The target is acireductone dioxygenase from Methylococcus capsulatus, an enzyme of the methionine salvage pathway. The site considered here combines β-strands with neighbouring helices and loops.

Target sequence: MSLLTIHPESGTSAPEIIREGDAIAARLAEIGVLFERWQAGRAFEPDAEQQTILAAYADSVERLKAKYGFESADVISVGPDHPQKDELRARFLREHTHSDFEVRFFVEGRGLFYLHPGDRVYAILCERGDLLSVPSNTRHWFDMGAEPCLKCIRLFTTAEGWVADFTGSDIGDRFPRLEDYLKHYA

Starting binder, a helical miniprotein of 89 residues: SEEERLRRAIRGATEEEKEGFRRLLRYLISGRSEEEAERYLKRLLRRYSKSSQRKIARMFRALLPVYRKYGRKMSRDEFEVLIERMIEE

Predicted starting complex, target first:
Amino acid sequence: MSLLTIHPESGTSAPEIIREGDAIAARLAEIGVLFERWQAGRAFEPDAEQQTILAAYADSVERLKAKYGFESADVISVGPDHPQKDELRARFLREHTHSDFEVRFFVEGRGLFYLHPGDRVYAILCERGDLLSVPSNTRHWFDMGAEPCLKCIRLFTTAEGWVADFTGSDIGDRFPRLEDYLKHYA
Amino acid sequence: SEEERLRRAIRGATEEEKEGFRRLLRYLISGRSEEEAERYLKRLLRRYSKSSQRKIARMFRALLPVYRKYGRKMSRDEFEVLIERMIEE
């Protein structure tokens, strides 16, 4: 079940909690973030190559490319036995921006997405079928968890759009990791 | 294997040479053709000594078979992490 919590950037313990899908989408729209539910019924082998996943969703990817002008796509695919899971988790946990508008579509599993516009932090628990945008130059980070289960198509408007510009902030240390987030709010 | 040849090419590189190689890696995996990346290599190498030019070129050329083998199979972040692990060995 998708979930949105909204926190002061200080990380203090009284977030607003939003559980209804239409309400989640409405609140995220206030900060320029798209949130939609899409069909994601295709199953993949744990080691499926990104070309296989992209091909399975080719019509959806092409519609998004046509609508928003995306020029590049890849797939983050990390399971519990992925040999780089710890390095990838550490990379994505660092607060960063992209100069690009980005879309993420969760085709399997889940992840915890943190967006930091202004003085608020928006934590979005994304699951299979969720489509989420990241507006350009929006500070954010992402937690796949210590035992990841994630396949996520990413779309960017330029070839270099995947490149992160790290803020150097340790703000993510003030917010729960996926495991604690699930215990408190899911 | 292609991975072993790349590890061998990286072995002994200075930190400056490794950083040059990282710039080439990022340029290539962002969707540039091998020809575009070769032109970028030539521009980049002008900053380096002759021995470093040879070392960086050797690393780049050992990278290409690895990129052909794996680059379309995974995200750019995953490929960069894979190669970065080899750089740090």
């Amino acid at each position: 079940m998708s979930l949105l919590t909204i926190h002061p950037e200080s990380g203090t313990s009284a977030p607003e909690i939003i559980r209804e899908g239409d309400a989640i989408a409405a609140r995220l729209a206030e900060i320029g973030v798209l949130f939609e539910r899409w069909q994601a019924g295709r199953a993949f082998e744990p080691d499926a190559e990104q070309q296989t996943i992209l091909a399975a969703y080719a019509d959806s990817v092409e519609r998004l490319k046509a609508k928003y002008g995306f020029e590049s796509a890849d797939v983050i695919s990390v399971g519990p036995d992925h040999p780089q899971k710890d390095e990838l988790r550490a990379r994505f946990l660092r607060e960063h921006t992209h100069s690009d508008f980005e879309v993420r579509f969760f085709v399997e599993g889940r992840g915890l997405f943190y967006l930091h516009p202004g003085d608020r932090v928006y934590a979005i628990l994304c699951e299979r079928g969720d489509l989420l945008s990241v507006p350009s130059n929006t500070r954010h980070w992402f937690d796949m968890g210590a035992e990841p289960c994630l396949k996520c198509i990413r779309l960017f408007t330029t070839a270099e759009g995947w490149v992160a510009d790290f803020t150097g902030s340790d703000i993510g240390d003030r917010f729960p990791r996926l495991e604690d987030y699930l215990k408190h709010y899911a | 294997s292609e991975e072993e040849r790349l590890r061998r090419a990286i072995r002994g590189a200075t930190e400056e040479e490794k950083e040059g190689f990282r710039r080439l890696l990022r340029y290539l995996i962002s969707g540039r053709s091998e020809e575009e990346a070769e032109r970028y290599l030539k521009r980049l190498l002008r900053r380096y000594s002759k021995s470093s030019q040879r070392k960086i070129a050797r690393m780049f050329r050992a990278l290409l078979p690895v990129y052909r083998k794996y680059g379309r199979k995974m995200s750019r972040d995953e490929f960069e992490v894979l190669i970065e692990r080899m750089i740090e060995e």

On the target, the strands supply Ser72 through Ser77, Arg154 and Phe156. The helices supply Gln50, Glu87, Leu88, Arg91 and Phe92, and the loops add His82, Gln84, Ala159, Glu160, Trp162 and Val163. The binder meets this surface mainly with helices 2 and 5 and the residues next to them.

All structures and binding outcomes here are computed, and none has been measured. Each variant is made from the best design so far, called the template, and compared with it.

## Variant 1: Arg76 to Gln

Arg76, in the binder's helix 5, forms a salt bridge and a backbone hydrogen bond with the target's Asp74, hydrogen-bonds to Ser72 and lies against Trp162. With Gln in its place, the predicted verdict on binding is much worse.

The variant cannot be placed reliably on the target, so its contacts are unknown. Gln is shorter and uncharged, and it probably gives up the salt bridge without offering enough surface to compensate.

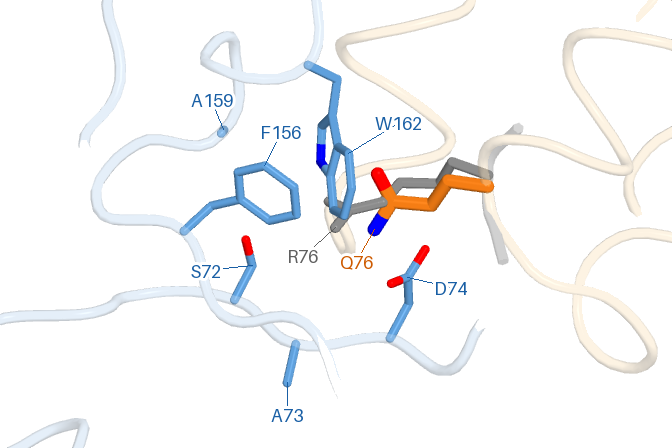
Binder Arg76 (gray) to Gln (orange), with target residues including Ser72, Asp74 and Trp162 in blue. Throughout, dashed lines are the polar contacts of just the one model drawn; the text counts only contacts that most of the models share.

## Variant 2: Arg76 to Gly, Asp77 to Ser

This variant replaces both Arg76 and its neighbour Asp77, which forms salt bridges with the target's Arg91 and Arg154 and touches Phe92 and Trp162. With Gly and Ser in place, predicted binding falls sharply.

Again no dependable bound arrangement emerges. Both charged side chains are gone, and Gly tends to destabilize helices, but the effects of the two substitutions cannot be separated.

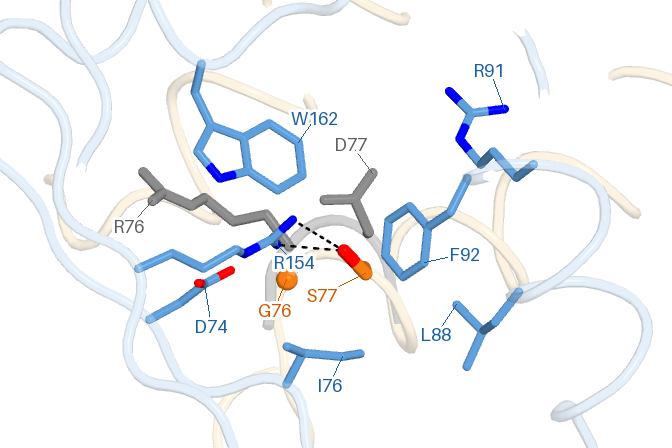
Binder Arg76 to Gly and Asp77 to Ser, with target Asp74, Arg91, Arg154 and Trp162.

## Variant 3: Asp77 to Glu

Here the binder's Asp77, between the target's Arg91 and Arg154, gains a methylene group and keeps its charge. With Glu77, the binder may well bind less avidly, according to the prediction.

Its placement on the target is uncertain. Since the charge is unchanged, the position probably depends on reach and geometry too, with the shorter Asp better placed to meet the arginines.

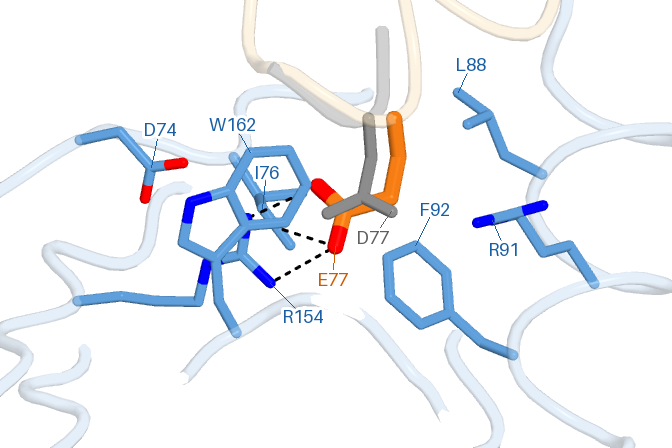
Binder Asp77 to Glu, with target Arg91, Phe92, Arg154 and Trp162.

## Variant 4: Glu78 to Lys

The binder's Glu78, also in helix 5, hydrogen-bonds to the target's His82 and rests on Leu88. Carrying Lys here, the design is predicted to be a far weaker binder than the template.

There is no trustworthy complex to inspect. A Lys side chain cannot accept a hydrogen bond from histidine as Glu can, and its positive charge may be unwelcome on a helix that faces target arginines.

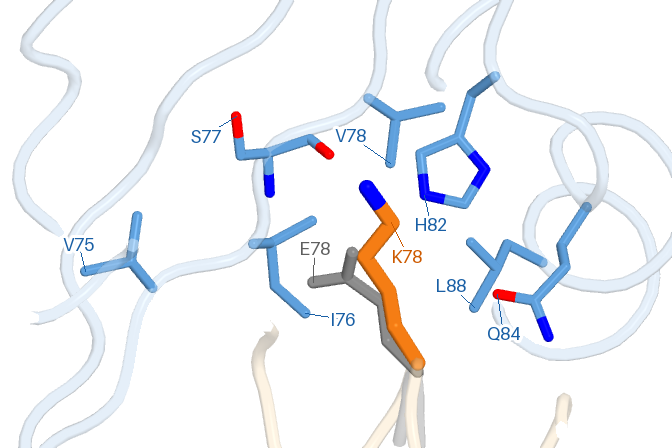
Binder Glu78 to Lys, with the variant laid onto the template's pose near target His82, Gln84 and Leu88.

## Variant 5: Arg76 to Phe

An aromatic ring now replaces the binder's Arg76, the partner of the target's Ser72, Asp74 and Trp162. The computed verdict is improved binding, and this variant becomes the template.

Phe76 loses the salt bridge and the bond to Ser72 but keeps the backbone hydrogen bond to Asp74. It nestles among the target's Ala73, Asp74, Phe156 and Trp162, while the binder's Glu78 gains packing against His82. This partly aromatic patch seems to favor a large side chain with a flat face. Arg offers one in its guanidinium group, Phe offers a more hydrophobic one, and Gln and Gly offer too little.

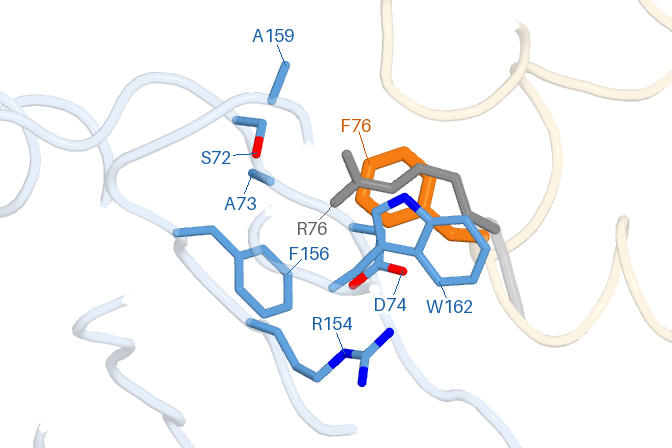
Binder Arg76 to Phe, with target Ala73, Asp74, Phe156 and Trp162.

## Variant 6: Arg26 to Trp, Asp77 to Val, Glu80 to Met

Arg26, in the binder's helix 2, lies against the target's Trp162 and Val163. In helix 5, Asp77 pairs with the target's Arg91 and Arg154, and Glu80 pairs with Arg91 and touches Trp162. With all three substitutions in place, predicted binding drops steeply.

The modelled binder finds no well-defined position. Removing the acids that face the target's arginines is a plausible cause, although the bulky Trp may also contribute.

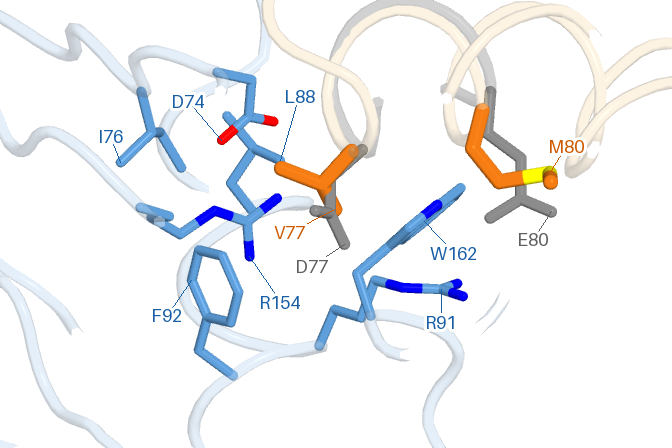
Binder Asp77 to Val and Glu80 to Met, with target Arg91, Phe92, Arg154 and Trp162.

## Variant 7: Glu80 to Lys

This substitution reverses the charge of the binder's Glu80, beside the target's Arg91 and Trp162. With Lys80, the binder is expected to hold the target less avidly.

Lys80 still touches Trp162 but puts a positive charge near Arg91. The binder's Asp77 also loses its salt bridge and packing with Arg91, which pairs with the binder's Glu84 instead. That new pairing apparently does not make up for the disruption.

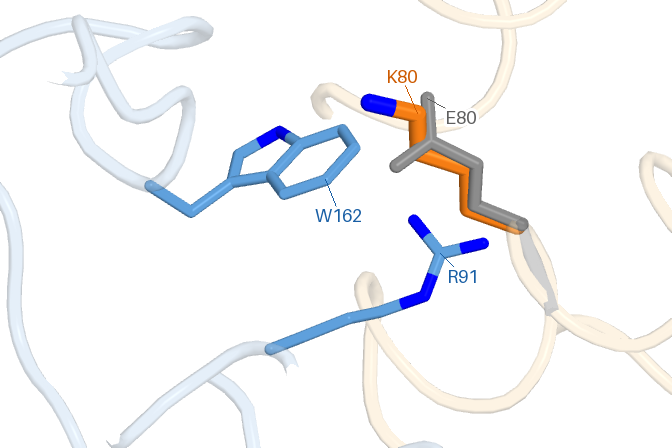
Binder Glu80 to Lys, with target Arg91 and Trp162.

## Variant 8: Ser75 to His

Ser75 sits in the binder loop just before helix 5, against the target's strand residues Asp74 and Ile76. Carrying His75, the design is probably a much weaker binder than the template, as modelled.

The complex is too uncertain to show new contacts. One reasonable inference is that an imidazole ring does not fit where the loop approaches the strand so closely.

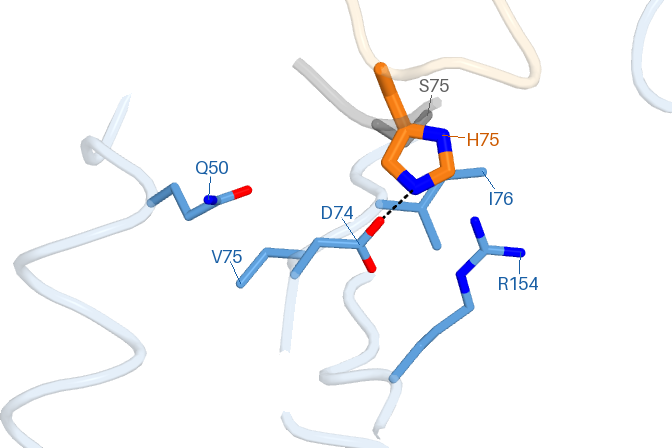
Binder Ser75 to His, with target Asp74, Val75 and Ile76.

## Variant 9: Glu80 to Asp, Arg85 to Phe

Both binder residues form salt bridges from helix 5, Glu80 with the target's Arg91 and Arg85 with its Glu87. For this pair of substitutions the predicted verdict is better binding, and both enter the template.

Asp80 keeps the salt bridge and the Trp162 contact, and now also packs against Arg91. Phe85 only grazes Glu87. Elsewhere in the binder, Val81 gains contact with the target's Leu88, Asp77 eases away from the like-charged Asp74, and some packing by Asp77 and Glu78 is lost. The shorter acid may fit Arg91 more snugly, but either substitution could account for the gain.

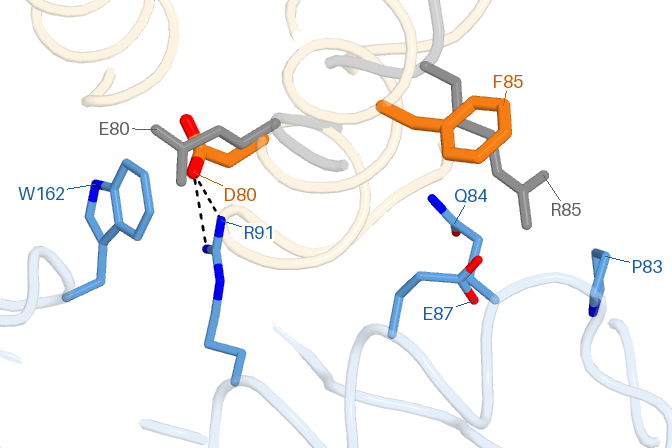
Binder Glu80 to Asp and Arg85 to Phe, with target Glu87, Arg91 and Trp162.

## Variant 10: Arg26 to Gln, Arg32 to Tyr, Gly71 to His

The binder's Arg26 touches the target's Trp162 and sits near the like-charged Arg91. Its loop residue Arg32 forms a salt bridge with the target's Glu160, and Gly71 in helix 4 just brushes Gln50. With these three substitutions in place, computed binding falls.

Gln26 contacts Trp162 and Val163, Tyr32 lies against Glu160 and hydrogen-bonds to it, and His71 stays at the margin. Losing the Glu160 salt bridge might matter, but the contacts do not single out a cause.

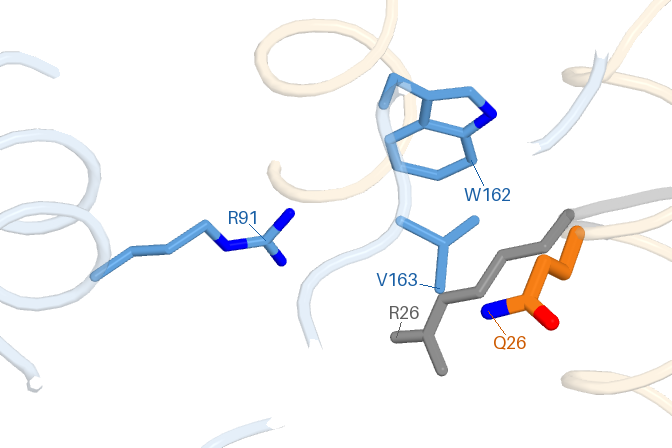
Binder Arg26 to Gln, with target Arg91, Trp162 and Val163.

## Variant 11: Arg26 to Lys, Tyr27 to Lys, Phe85 to Leu

The template's Arg26 still lies on the target's Trp162 near Arg91, while Tyr27 and Phe85 make only glancing contact with the target's Glu160 and Glu87, respectively. With these substitutions, the prediction is that the binder may well bind more avidly, and all three are carried forward.

Lys26 reaches Trp162 and Val163 without the close approach to Arg91, Leu85 settles against Glu87, and Lys27 remains peripheral. Less repulsion and closer packing could explain the gain, though no substitution is isolated. The binder's Arg32 loses its salt bridge to Glu160 here too, so that bridge appears dispensable.

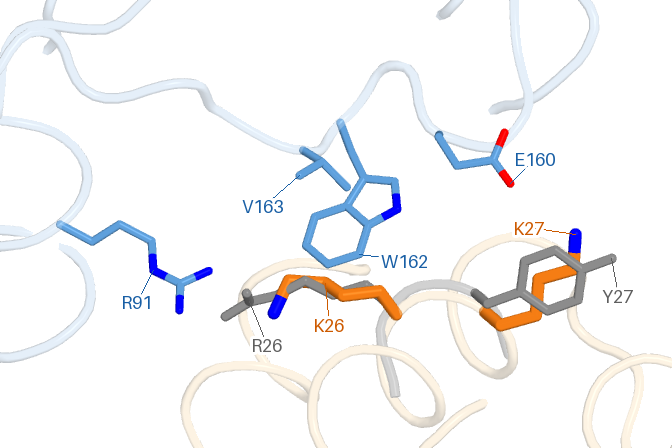
Binder Arg26 to Lys and Tyr27 to Lys, with target Arg91, Glu160, Trp162 and Val163.

## Variant 12: Arg72 to Lys

Arg72, in the binder's helix 4, hydrogen-bonds through its backbone to the target's Gln50. Carrying Lys72, the design is predicted to bind about as well as the template, which is kept.

Lys makes the same backbone bond, probably explaining why exchanging one long, basic side chain for another matters little.

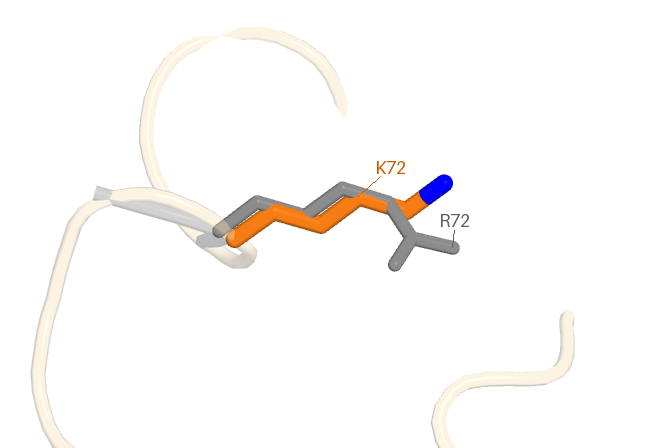
Binder Arg72 to Lys, with no target residue near enough to be drawn.

## Variant 13: Ser30 to Pro, Met74 to Asn

Ser30, in the binder's helix 2, hydrogen-bonds to the target's Trp162 and touches Ala159 and Glu160. The binder's loop residue Met74 makes a backbone hydrogen bond to Gln50. With both replaced, the computed verdict is far poorer binding.

Asn74 keeps the backbone bond. Pro30 lies against the target's Asp74 and Trp162 without the hydrogen bond, and the binder's Lys26, Ser75 and Phe76 each lose some packing. Proline lacks a hydroxyl and can distort a helix, so it may shift the interface, although a contribution from Asn74 cannot be excluded.

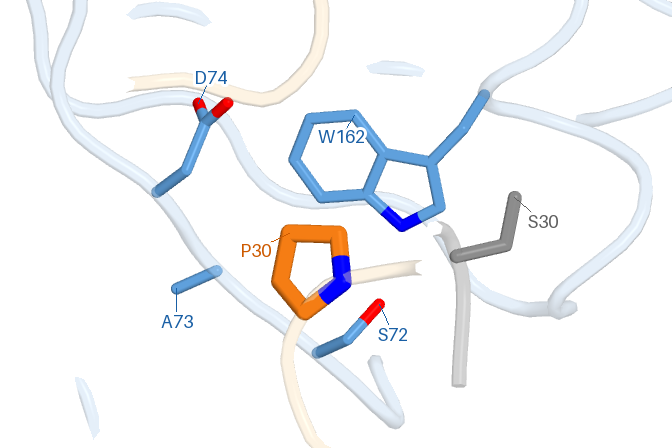
Binder Ser30 to Pro, with the template laid onto the variant's pose near target Ala73, Asp74 and Trp162.

## Variant 14: Lys73 to Leu, Met74 to Asn

The binder's Lys73, in helix 4, scarcely reaches the target's Gln50, the residue to which the Met74 backbone bonds. With Leu73 and Asn74 in place, predicted binding declines.

Leu73 has no consistent target contact, Asn74 only skims Gln50, and the binder's Asp77 loses contact with Trp162. The turn into helix 5 may be disturbed. Both variants containing Asn74 fare worse, but neither tests it alone.

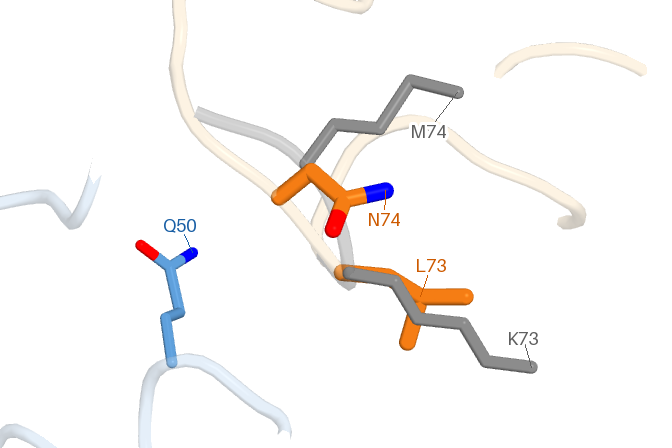
Binder Lys73 to Leu and Met74 to Asn, with target Gln50.

## Variant 15: Lys26 to Arg, Phe76 to Arg

Two starting residues return to the binder. They replace Lys26, which touches the target's Trp162 and Val163, and Phe76, which sits among Ala73, Asp74, Phe156 and Trp162. With both arginines restored, the binder is expected to bind less avidly, so the template stands.

Arg76 regains the Asp74 salt bridge but lacks the contacts with Ala73 and Phe156, and Arg26 misses Val163. Although two positions change, the result agrees with variant 5 in suggesting that aromatic packing at position 76 outweighs the salt bridge.

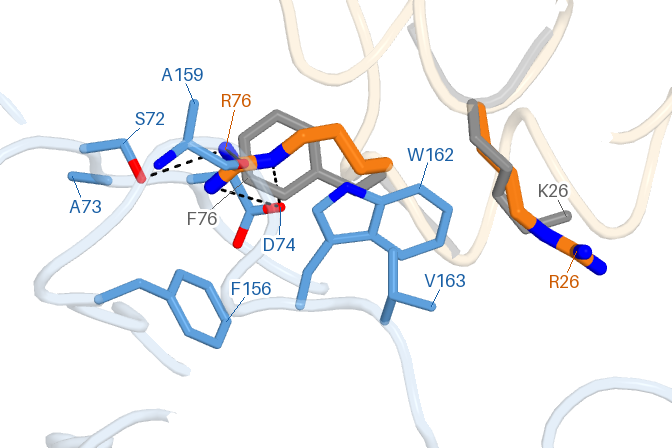
Binder Lys26 to Arg and Phe76 to Arg, with target Asp74, Phe156, Trp162 and Val163.

## The final design and what the target wants

The best design is variant 11, which is predicted to bind far better than the starting binder and has a confidently modelled interface. Relative to the start, it carries Arg26 to Lys, Tyr27 to Lys, Arg76 to Phe, Glu80 to Asp and Arg85 to Leu.

Final sequence: SEEERLRRAIRGATEEEKEGFRRLLKKLISGRSEEEAERYLKRLLRRYSKSSQRKIARMFRALLPVYRKYGRKMSFDEFDVLIELMIEE

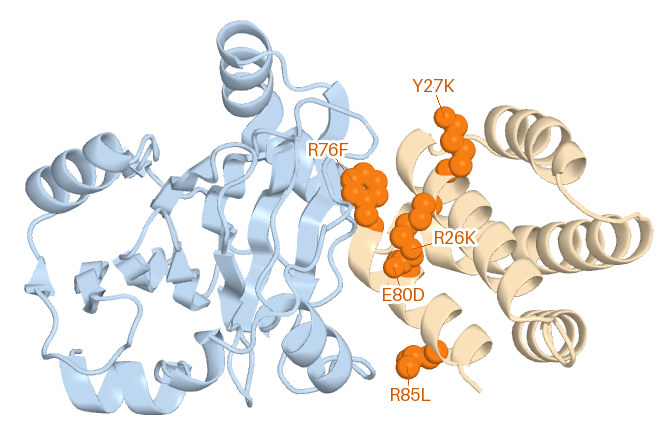
The final complex, with the target in pale blue, the binder in pale orange and the side chains that differ from the start as orange spheres.

The predictions favor a binder that surrounds the target's Trp162, here with Lys26, Ile29 and a hydrogen-bonding Ser30 from helix 2, and with positions 76, 77 and 80 from helix 5. Position 76 does best with Phe, which also reaches the target's Ala73 and Phe156 and is the only substitution shown to help on its own. The target's Arg91 and Arg154 call for acidic partners: Asp at binder position 77, and Asp or Glu at 80. The predictions also favor keeping the binder's small Ser75 against the target strand and its Glu78 beside the target's His82. At the binder's edges, position 72 accepts Arg or Lys, while Lys27 and Leu85, like Lys26, are supported only as part of a group.

The changes to avoid in the binder, by these predictions, are positive charge at 78 or 80, a longer acid at 77, a smaller polar residue such as Gln at 76, and a bulky ring at 75. Combined substitutions also argue, less directly, against Pro at 30, Asn at 74 and removing the charge at 77.